# Substitutions in a nanobody designed against a DUF3617 family protein

The target is a DUF3617 family protein from Caulobacteraceae, and the sequence used may represent a single domain of it. The binding site spans several strands and an adjoining loop. The binder is a 117-residue nanobody, numbered sequentially along its chain rather than by an antibody convention. All structures and binding outcomes described here are computed, and none has been measured.

Target sequence: MRAAVLLLPLLLLAACDGKASAAKFRARQAAIDPPHLWSVEIVPAVAGVKPVTVCADSRIAKGLARPAVTAGDAFCRPMGKEVVSGGTRIQRCDLNGETWVTTAAVTGDLTRDFTAVQSATPVSGAQGYRQARRYQRLGDCPEGWNVGDSTDQQGRKVKGQSGLLAMIAG

Starting nanobody: QVQLQESGGGLVQPGGSLRLSCAASGSISSTSVWGWYRQAPGKQREPVAISLSAVSTDYAEPVKGRFTISRDNAQNKVYLQMNSLKPEDTAVYYCWLKRPGSTSASWGQGTQVTVSS

A model of the two together, with the target as the first chain:
Amino acid sequence: MRAAVLLLPLLLLAACDGKASAAKFRARQAAIDPPHLWSVEIVPAVAGVKPVTVCADSRIAKGLARPAVTAGDAFCRPMGKEVVSGGTRIQRCDLNGETWVTTAAVTGDLTRDFTAVQSATPVSGAQGYRQARRYQRLGDCPEGWNVGDSTDQQGRKVKGQSGLLAMIAG
Amino acid sequence: QVQLQESGGGLVQPGGSLRLSCAASGSISSTSVWGWYRQAPGKQREPVAISLSAVSTDYAEPVKGRFTISRDNAQNKVYLQMNSLKPEDTAVYYCWLKRPGSTSASWGQGTQVTVSS
């Protein structure tokens, strides 16, 4: 009975503390690094493809300005150091044993309204990939949204950046 | 589509030097990526050198220390200085260019380099 009483309070405190601690951590992070709602759209506009939104803190917003090393929607493993010249980032990468060269140029106001143009070209001379995206800060994230939440093409809230990924895939 | 024209190939003895040039048919941004590739008889085309910027270059292992890629953005040219040439360097050498924003690369027509006694 004495050992069972001690174990029961510890188990209850751990469960409650875990959820309460996560909520307190998120609140502290939002106070230090307030997230904003960003719209993301493919430019020029594509018929039937709507902008999506993402709730981004400064880390996510900075990542939007530094596109991942991809060829289309496939990850391309970086080779060597990235070269940065002005607003342009240049990277060699490996995709399925083939070398690709990626170039990403970012223009505009990185805190409010900017455009990223990414292209990737296989060294072989086969057809590569290009996409331009415009990012606009809209204001506060909606009530009940967590950092990383986004919308899909129907405007429904989805967890994480899967709304952005679905827009890329069509 | 940018057109590329190589020049400077030829016959040279082992231990000799050649300088290849490649001219582009238009204005080329400093953020363009240039490369040199080669294809020996009966072999697949292989990388030789790449210039990601005026100061960022890389080389295939067999040519490190012997070959130097350089660029002249004002003249829209890239060069390959080839020193200490060996018979295994015999190949058609191709210039390669990716412009920022492009989805395809440009290839030159090639220039023959023959290293023989």

In the starting model, the nanobody's CDR1 rests against target Thr88 and Val101, while CDR2 covers Val83, Ile90 and Arg92. CDR3 runs past target Val101, Ser119 and Thr121 to the loop from Val123 to Gly128 and the following Tyr129 and Arg130. Each step introduces substitutions into the template, meaning the best design so far, and is compared with it.

## Lys98→Ser + Ser102→His

The target is predicted to associate far less readily with the Lys98→Ser + Ser102→His variant than with the template. In CDR3, Lys98 lies against target Val101 and Thr121 and hydrogen-bonds to Ser119 and Thr121, as does the backbone of the binder's Ser102. The variant cannot be placed reliably, so its contacts are unknown. Serine probably lacks the reach of lysine, and histidine may crowd the neighbouring strand. Neither is kept.

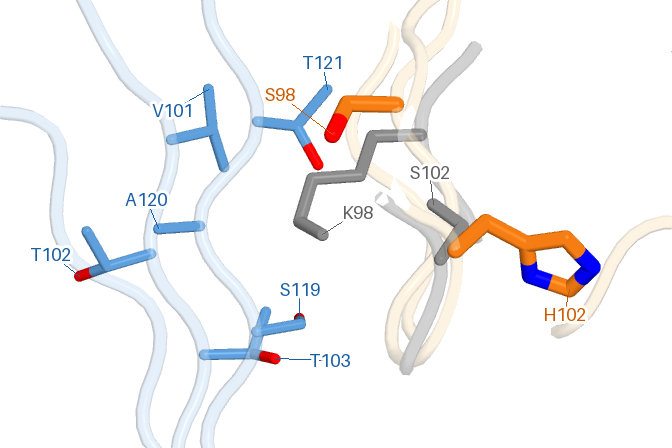
Lys98→Ser + Ser102→His near target Val101, Ser119 and Thr121, with old side chains in gray, new ones in orange and target residues in blue. The close-ups each come from a single predicted structure, whose polar contacts are dashed; the text counts only contacts that most of the models share.

## Lys98→Leu + Gly101→Phe

Lys98→Leu + Gly101→Phe boosts predicted binding. Leu98 gives up the lysine's hydrogen bonds but retains its contact with target Val101 and Thr121. Gly101, also in CDR3, offers only backbone hydrogen bonds to target Ser119 and Arg130, whereas Phe101 spreads over target Thr88, Thr103, Ala104, Ala105 and Val117.

Elsewhere, the binder's Thr31 loses target Thr88, and Trp96 loses target Val101 and its hydrogen bond to the Val123 backbone. Burying a surface of small, largely nonpolar side chains plausibly outweighs these losses, although the credit cannot be divided between the substitutions. Both enter the template.

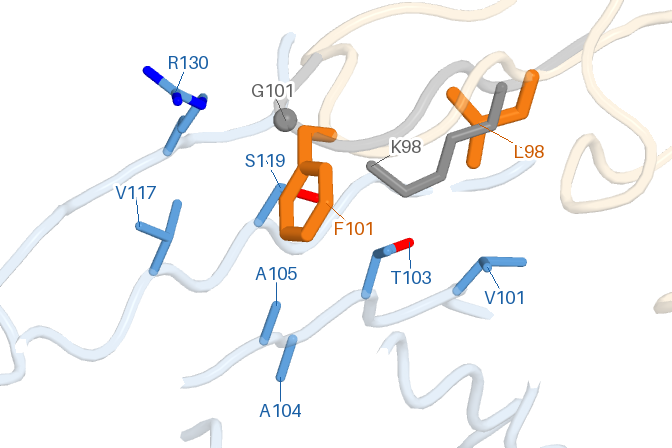
Lys98→Leu + Gly101→Phe with target Val101, Thr103, Ala104, Ala105 and Val117.

## Ile50→Val + Leu98→Asp

Ile50→Val + Leu98→Asp is a large loss for predicted binding, with no dependable arrangement of the complex. Valine shortens a CDR2 side chain that leans on target Arg92. Aspartate brings a charge to where Leu98 meets target Val101 and Thr121, and shedding water there is likely to be costly. The template stands.

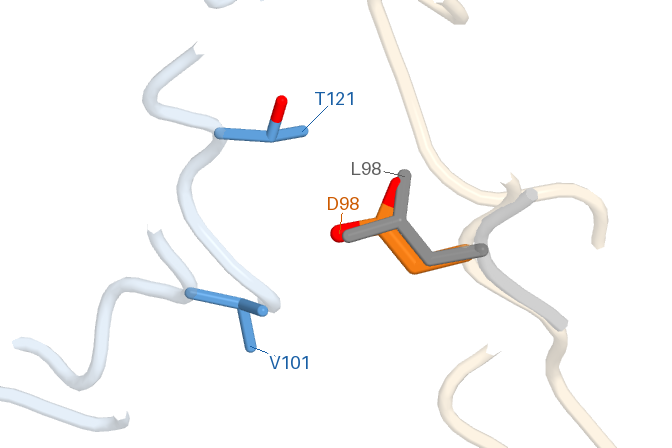
Leu98→Asp, superposed on the template's pose, beside target Val101 and Thr121.

## Ile50→Leu + Phe101→Leu

Relative to the template, Ile50→Leu + Phe101→Leu greatly weakens the modelled association, leaving the binding mode unresolved. Both positions stay hydrophobic, so that property alone seems insufficient. Leucine branches differently from isoleucine beside target Arg92, and it lacks the flat ring with which Phe101 covers target Ala104, Ala105 and Val117. The pair is discarded.

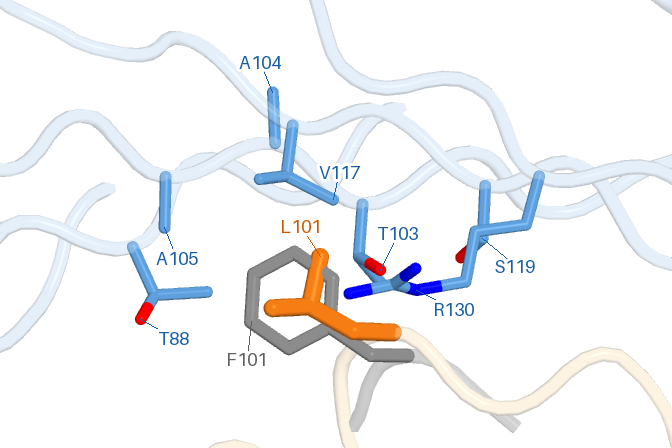
Phe101→Leu among target Thr88, Thr103, Ala104, Ala105 and Val117.

## Ser53→Lys + Ser104→Thr

The Ser53→Lys + Ser104→Thr variant is expected to bind far less readily than the template and has no well-defined position on the target. Ser53 in CDR2 only grazes target Val83, and Ser104 in CDR3 only grazes target Thr121. Such marginal contacts do not explain the result, though altered loop conformations might. Both serines remain.

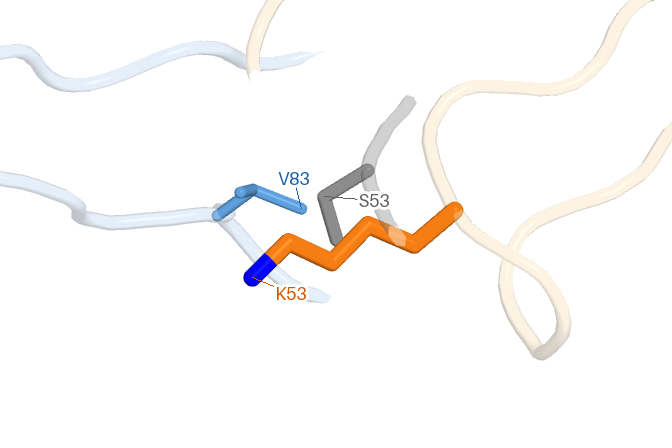
Ser53→Lys beside target Val83.

## Trp96→Met + Leu98→Val

Trp96→Met + Leu98→Val sharply reduces predicted binding, and no credible complex emerges. Methionine replaces the rigid CDR3 ring against target Val123 with a flexible chain. Valine, shorter than leucine, may fail to span target Val101 and Thr121. Either could loosen the interface, and neither is retained.

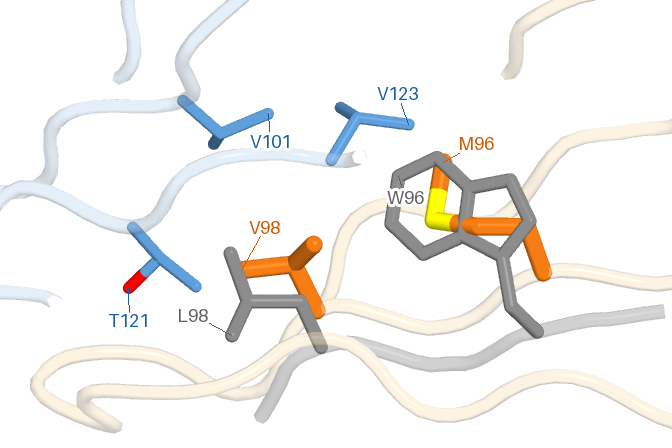
Trp96→Met + Leu98→Val with target Val101, Thr121 and Val123.

## Ser53→Gly + Phe101→Ile

Ser53→Gly + Phe101→Ile is a heavy loss for computed binding, and the variant's placement is uncertain. Glycine removes a faint contact with target Val83 and may make CDR2 more flexible. Isoleucine, like leucine earlier, probably matches the patch around target Ala105 less well than an aromatic ring. The template is unchanged.

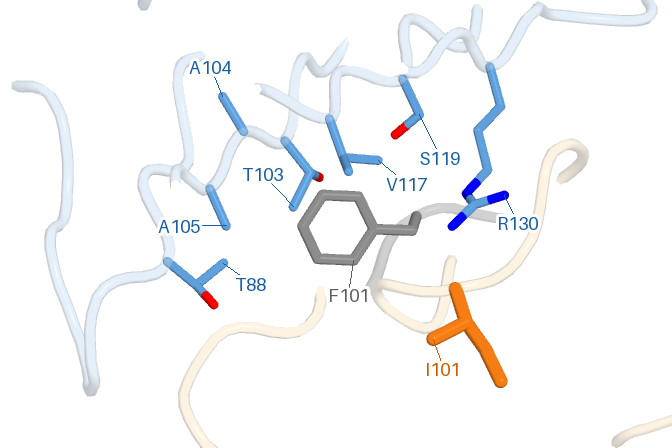
Phe101→Ile, superposed on the template's pose, near target Thr103, Ala104, Ala105 and Val117.

## Asp58→Tyr + Trp96→Tyr

Compared with the template, Asp58→Tyr + Trp96→Tyr greatly weakens the predicted association and yields no trustworthy pose. Asp58 in CDR2 lies against target Arg92 and forms a salt bridge with it, which neutral tyrosine cannot do. Tyr96 also offers target Val123 a smaller, hydroxyl-bearing ring. Both substitutions are dropped.

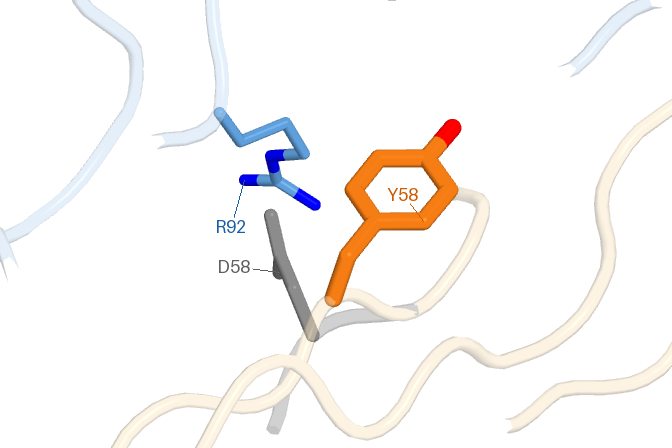
Asp58→Tyr, superposed on the template's pose, facing target Arg92.

## Asp58→Tyr + Trp96→Phe

The target is again predicted to associate far less readily, this time with the Asp58→Tyr + Trp96→Phe variant, whose pose is also undetermined. Omitting the hydroxyl from the ring that would face target Val123 brings no rescue. The missing charge opposite target Arg92 is a possible common cause, but both variants also lack the tryptophan. The template is retained.

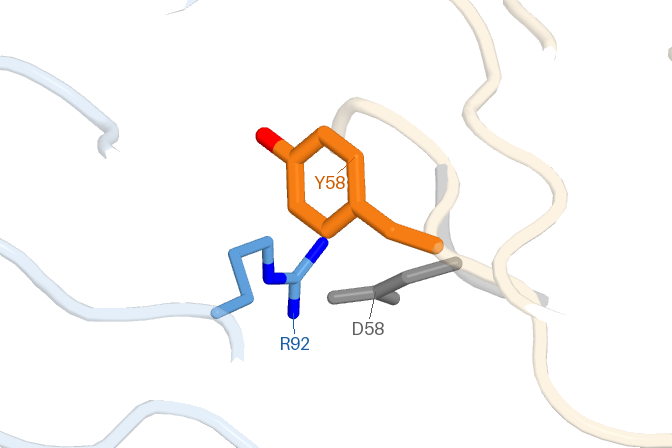
Asp58→Tyr and target Arg92, with the variant laid over the template's pose.

## Thr31→Ile + Phe101→Leu

Thr31→Ile + Phe101→Leu strongly reduces modelled binding, with no settled docking geometry. Thr31 in CDR1 merely brushes target Ser85 and Ile90, and a larger hydrophobe there does not offset removal of the ring over target Ala104 and Ala105. Leu101 now fares poorly with different partners, which casts suspicion on it without isolating it. Neither substitution is kept.

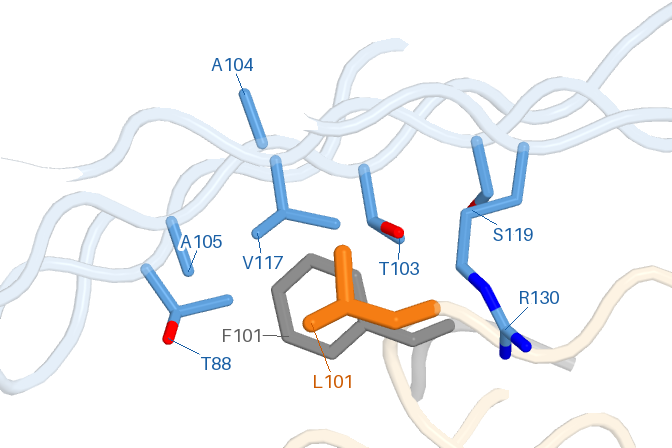
Phe101→Leu with target Thr88, Thr103, Ala105 and Val117.

## Ser56→Asp + Trp96→Phe

Ser56→Asp + Trp96→Phe is roughly neutral for predicted binding. In CDR2, Asp56 sits more fully against target Val83 than the serine does, and Phe96 preserves the contact with target Val123. Phenylalanine is thus tolerated in this setting. That points to Asp58→Tyr as the main liability in the earlier pairing, unless Asp56 is compensating here. Without a gain, the template stays.

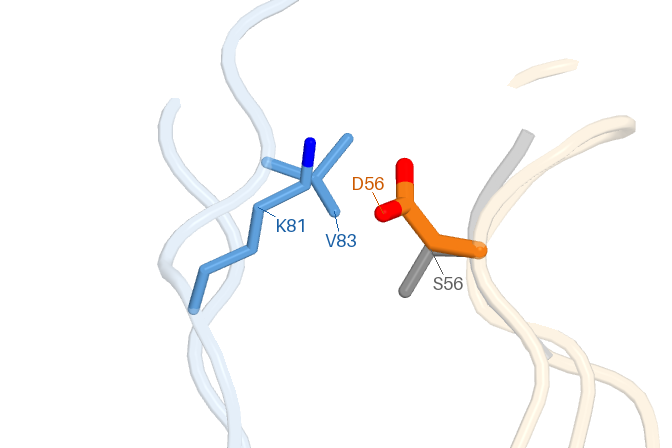
Ser56→Asp near target Lys81 and Val83.

## Leu98→Tyr + Pro100→Ala

Against the template, Leu98→Tyr + Pro100→Ala greatly weakens the computed association, and the complex cannot be modelled with confidence. Tyrosine may be too bulky for the space by target Val101 and Thr121. Pro100 makes only a glancing contact with target Thr103, but its ring restricts the backbone and may help position the binder's Phe101. The pair is set aside.

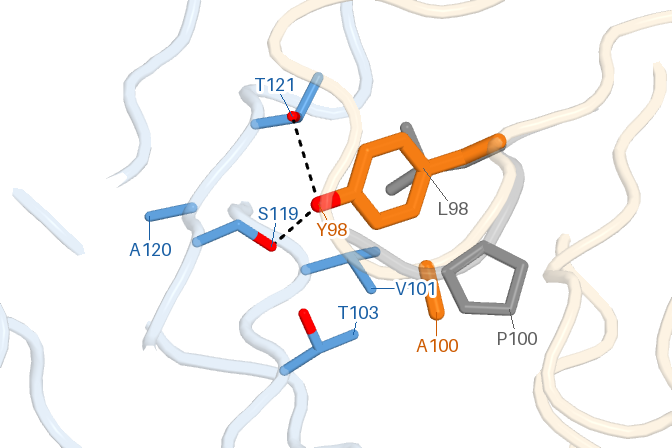
Leu98→Tyr + Pro100→Ala near target Val101, Thr103 and Thr121.

## Thr31→Ser + Ala54→Pro

The Thr31→Ser + Ala54→Pro variant is predicted to associate with the target more readily than the template does. Where Thr31 only skims target Ser85 and Ile90, Ser31 hydrogen-bonds to the Ser85 backbone. Pro54 in CDR2 lightly touches the same target serine, whereas alanine has no persistent contact.

The neighbouring binder residues also shift: Val33 takes over target Ile90 from Leu52, and Ser56 settles against target Val83. A smaller CDR1 residue and a stiffer CDR2 may together seat the loops better. Both substitutions are carried forward.

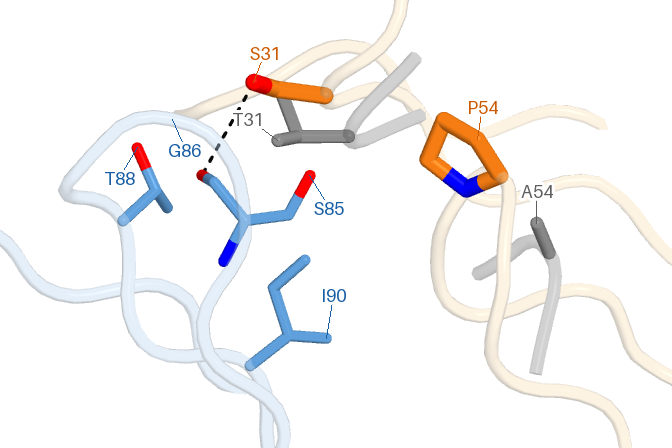
Thr31→Ser + Ala54→Pro beside target Ser85, Gly86, Thr88 and Ile90.

## Asp58→Trp + Trp96→Val

Asp58→Trp + Trp96→Val steeply reduces predicted binding and leaves no reliable pose. In the current template, Trp96 both contacts target Val123 and once more hydrogen-bonds to its backbone. Valine is much smaller and has no side-chain donor. Trp58 could in principle stack on target Arg92, but it forfeits the salt bridge. Neither is adopted.

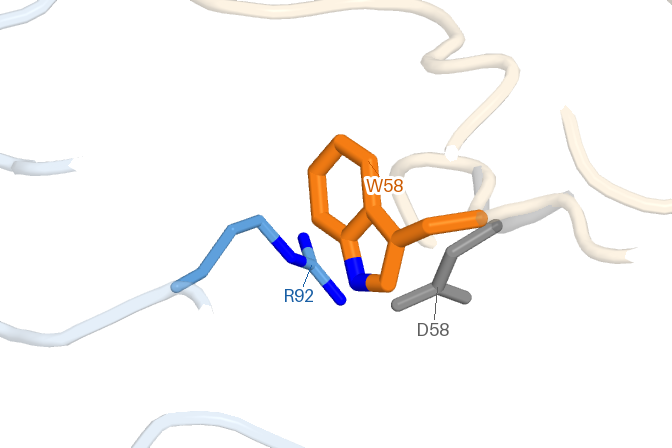
Asp58→Trp, superposed on the template's pose, opposite target Arg92.

## Asp58→Ser + Leu98→Ile

Asp58→Ser + Leu98→Ile is a major loss for expected binding, again without a well-supported pose. Serine is small, so charge rather than crowding is the simpler common explanation at the position facing target Arg92. Isoleucine, like valine, branches close to the backbone and may fit target Val101 and Thr121 less well than leucine. The template is left as it is.

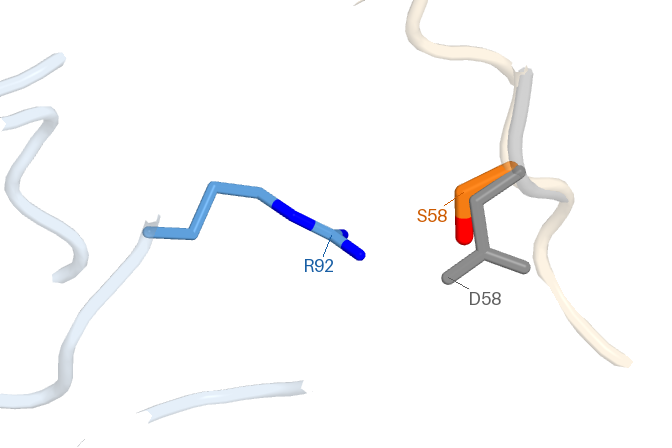
Asp58→Ser, superposed on the template's pose, next to target Arg92.

## Val55→Asp + Thr103→Leu

Relative to the template, Val55→Asp + Thr103→Leu strengthens the predicted association. Position 55 in CDR2 has no lasting target contact before or after. In CDR3, Leu103 gives up the threonine's hydrogen bond to target Gln127 and its close packing against Gly128. It keeps the backbone-to-backbone hydrogen bond with Gly128 and the contacts with target Tyr129 and Arg130.

No new contact explains the gain. Leucine may suit the nonpolar parts of the tyrosine and arginine, or aspartate may suit an exposed position better than valine. Both are kept.

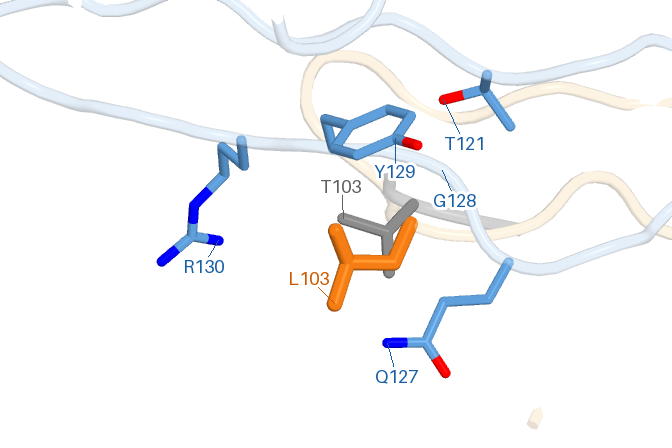
Thr103→Leu with target Gln127, Gly128, Tyr129 and Arg130.

## The resulting design

The best design carries Thr31→Ser + Ala54→Pro + Val55→Asp + Lys98→Leu + Gly101→Phe + Thr103→Leu. It is predicted to bind far better than the starting nanobody, although confidence in its modelled interface is only moderate.

Final nanobody: QVQLQESGGGLVQPGGSLRLSCAASGSISSSSVWGWYRQAPGKQREPVAISLSPDSTDYAEPVKGRFTISRDNAQNKVYLQMNSLKPEDTAVYYCWLLRPFSLSASWGQGTQVTVSS

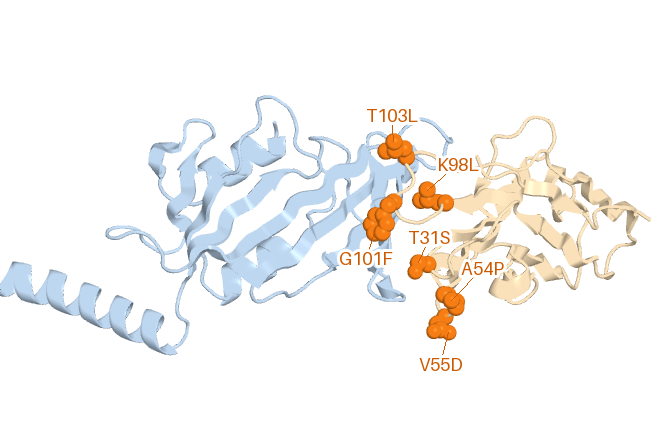
The whole final complex, with the target in pale blue, the binder in pale orange and side chains that differ from the start as orange spheres.

## What the predictions favor

Because substitutions come in pairs, preferences at single positions remain inferences. The predictions favor a largely hydrophobic CDR3, with leucine at 98 against target Val101 and Thr121, and phenylalanine at 101 over target Thr103, Ala104, Ala105 and Val117. Leucine at 103 is accommodated by target Tyr129 and Arg130, while the backbones of binder residues 102 and 103 hydrogen-bond to target Thr121 and Gly128. Position 96 appears to need an aromatic ring, tryptophan or possibly phenylalanine, against target Val123, which framework Tyr37 and Trp107 also contact.

In CDR2, the predictions favor Asp58 paired with target Arg92, alongside Leu52 and Ser56 on target Val83, while Val33 of CDR1 covers target Ile90. Ser31, Pro54 and Asp55 belong to favored pairs but make no firm contact in the final model.

The substitutions to avoid, on this evidence, are neutral residues at 58, leucine or isoleucine at 101, and methionine or valine at 96. At 98, variants with serine, aspartate, valine, isoleucine or tyrosine all fare poorly. Replacing Ile50, Ser53, Pro100, Ser102 or Ser104 also warrants caution, since every variant that does so is predicted to bind far worse.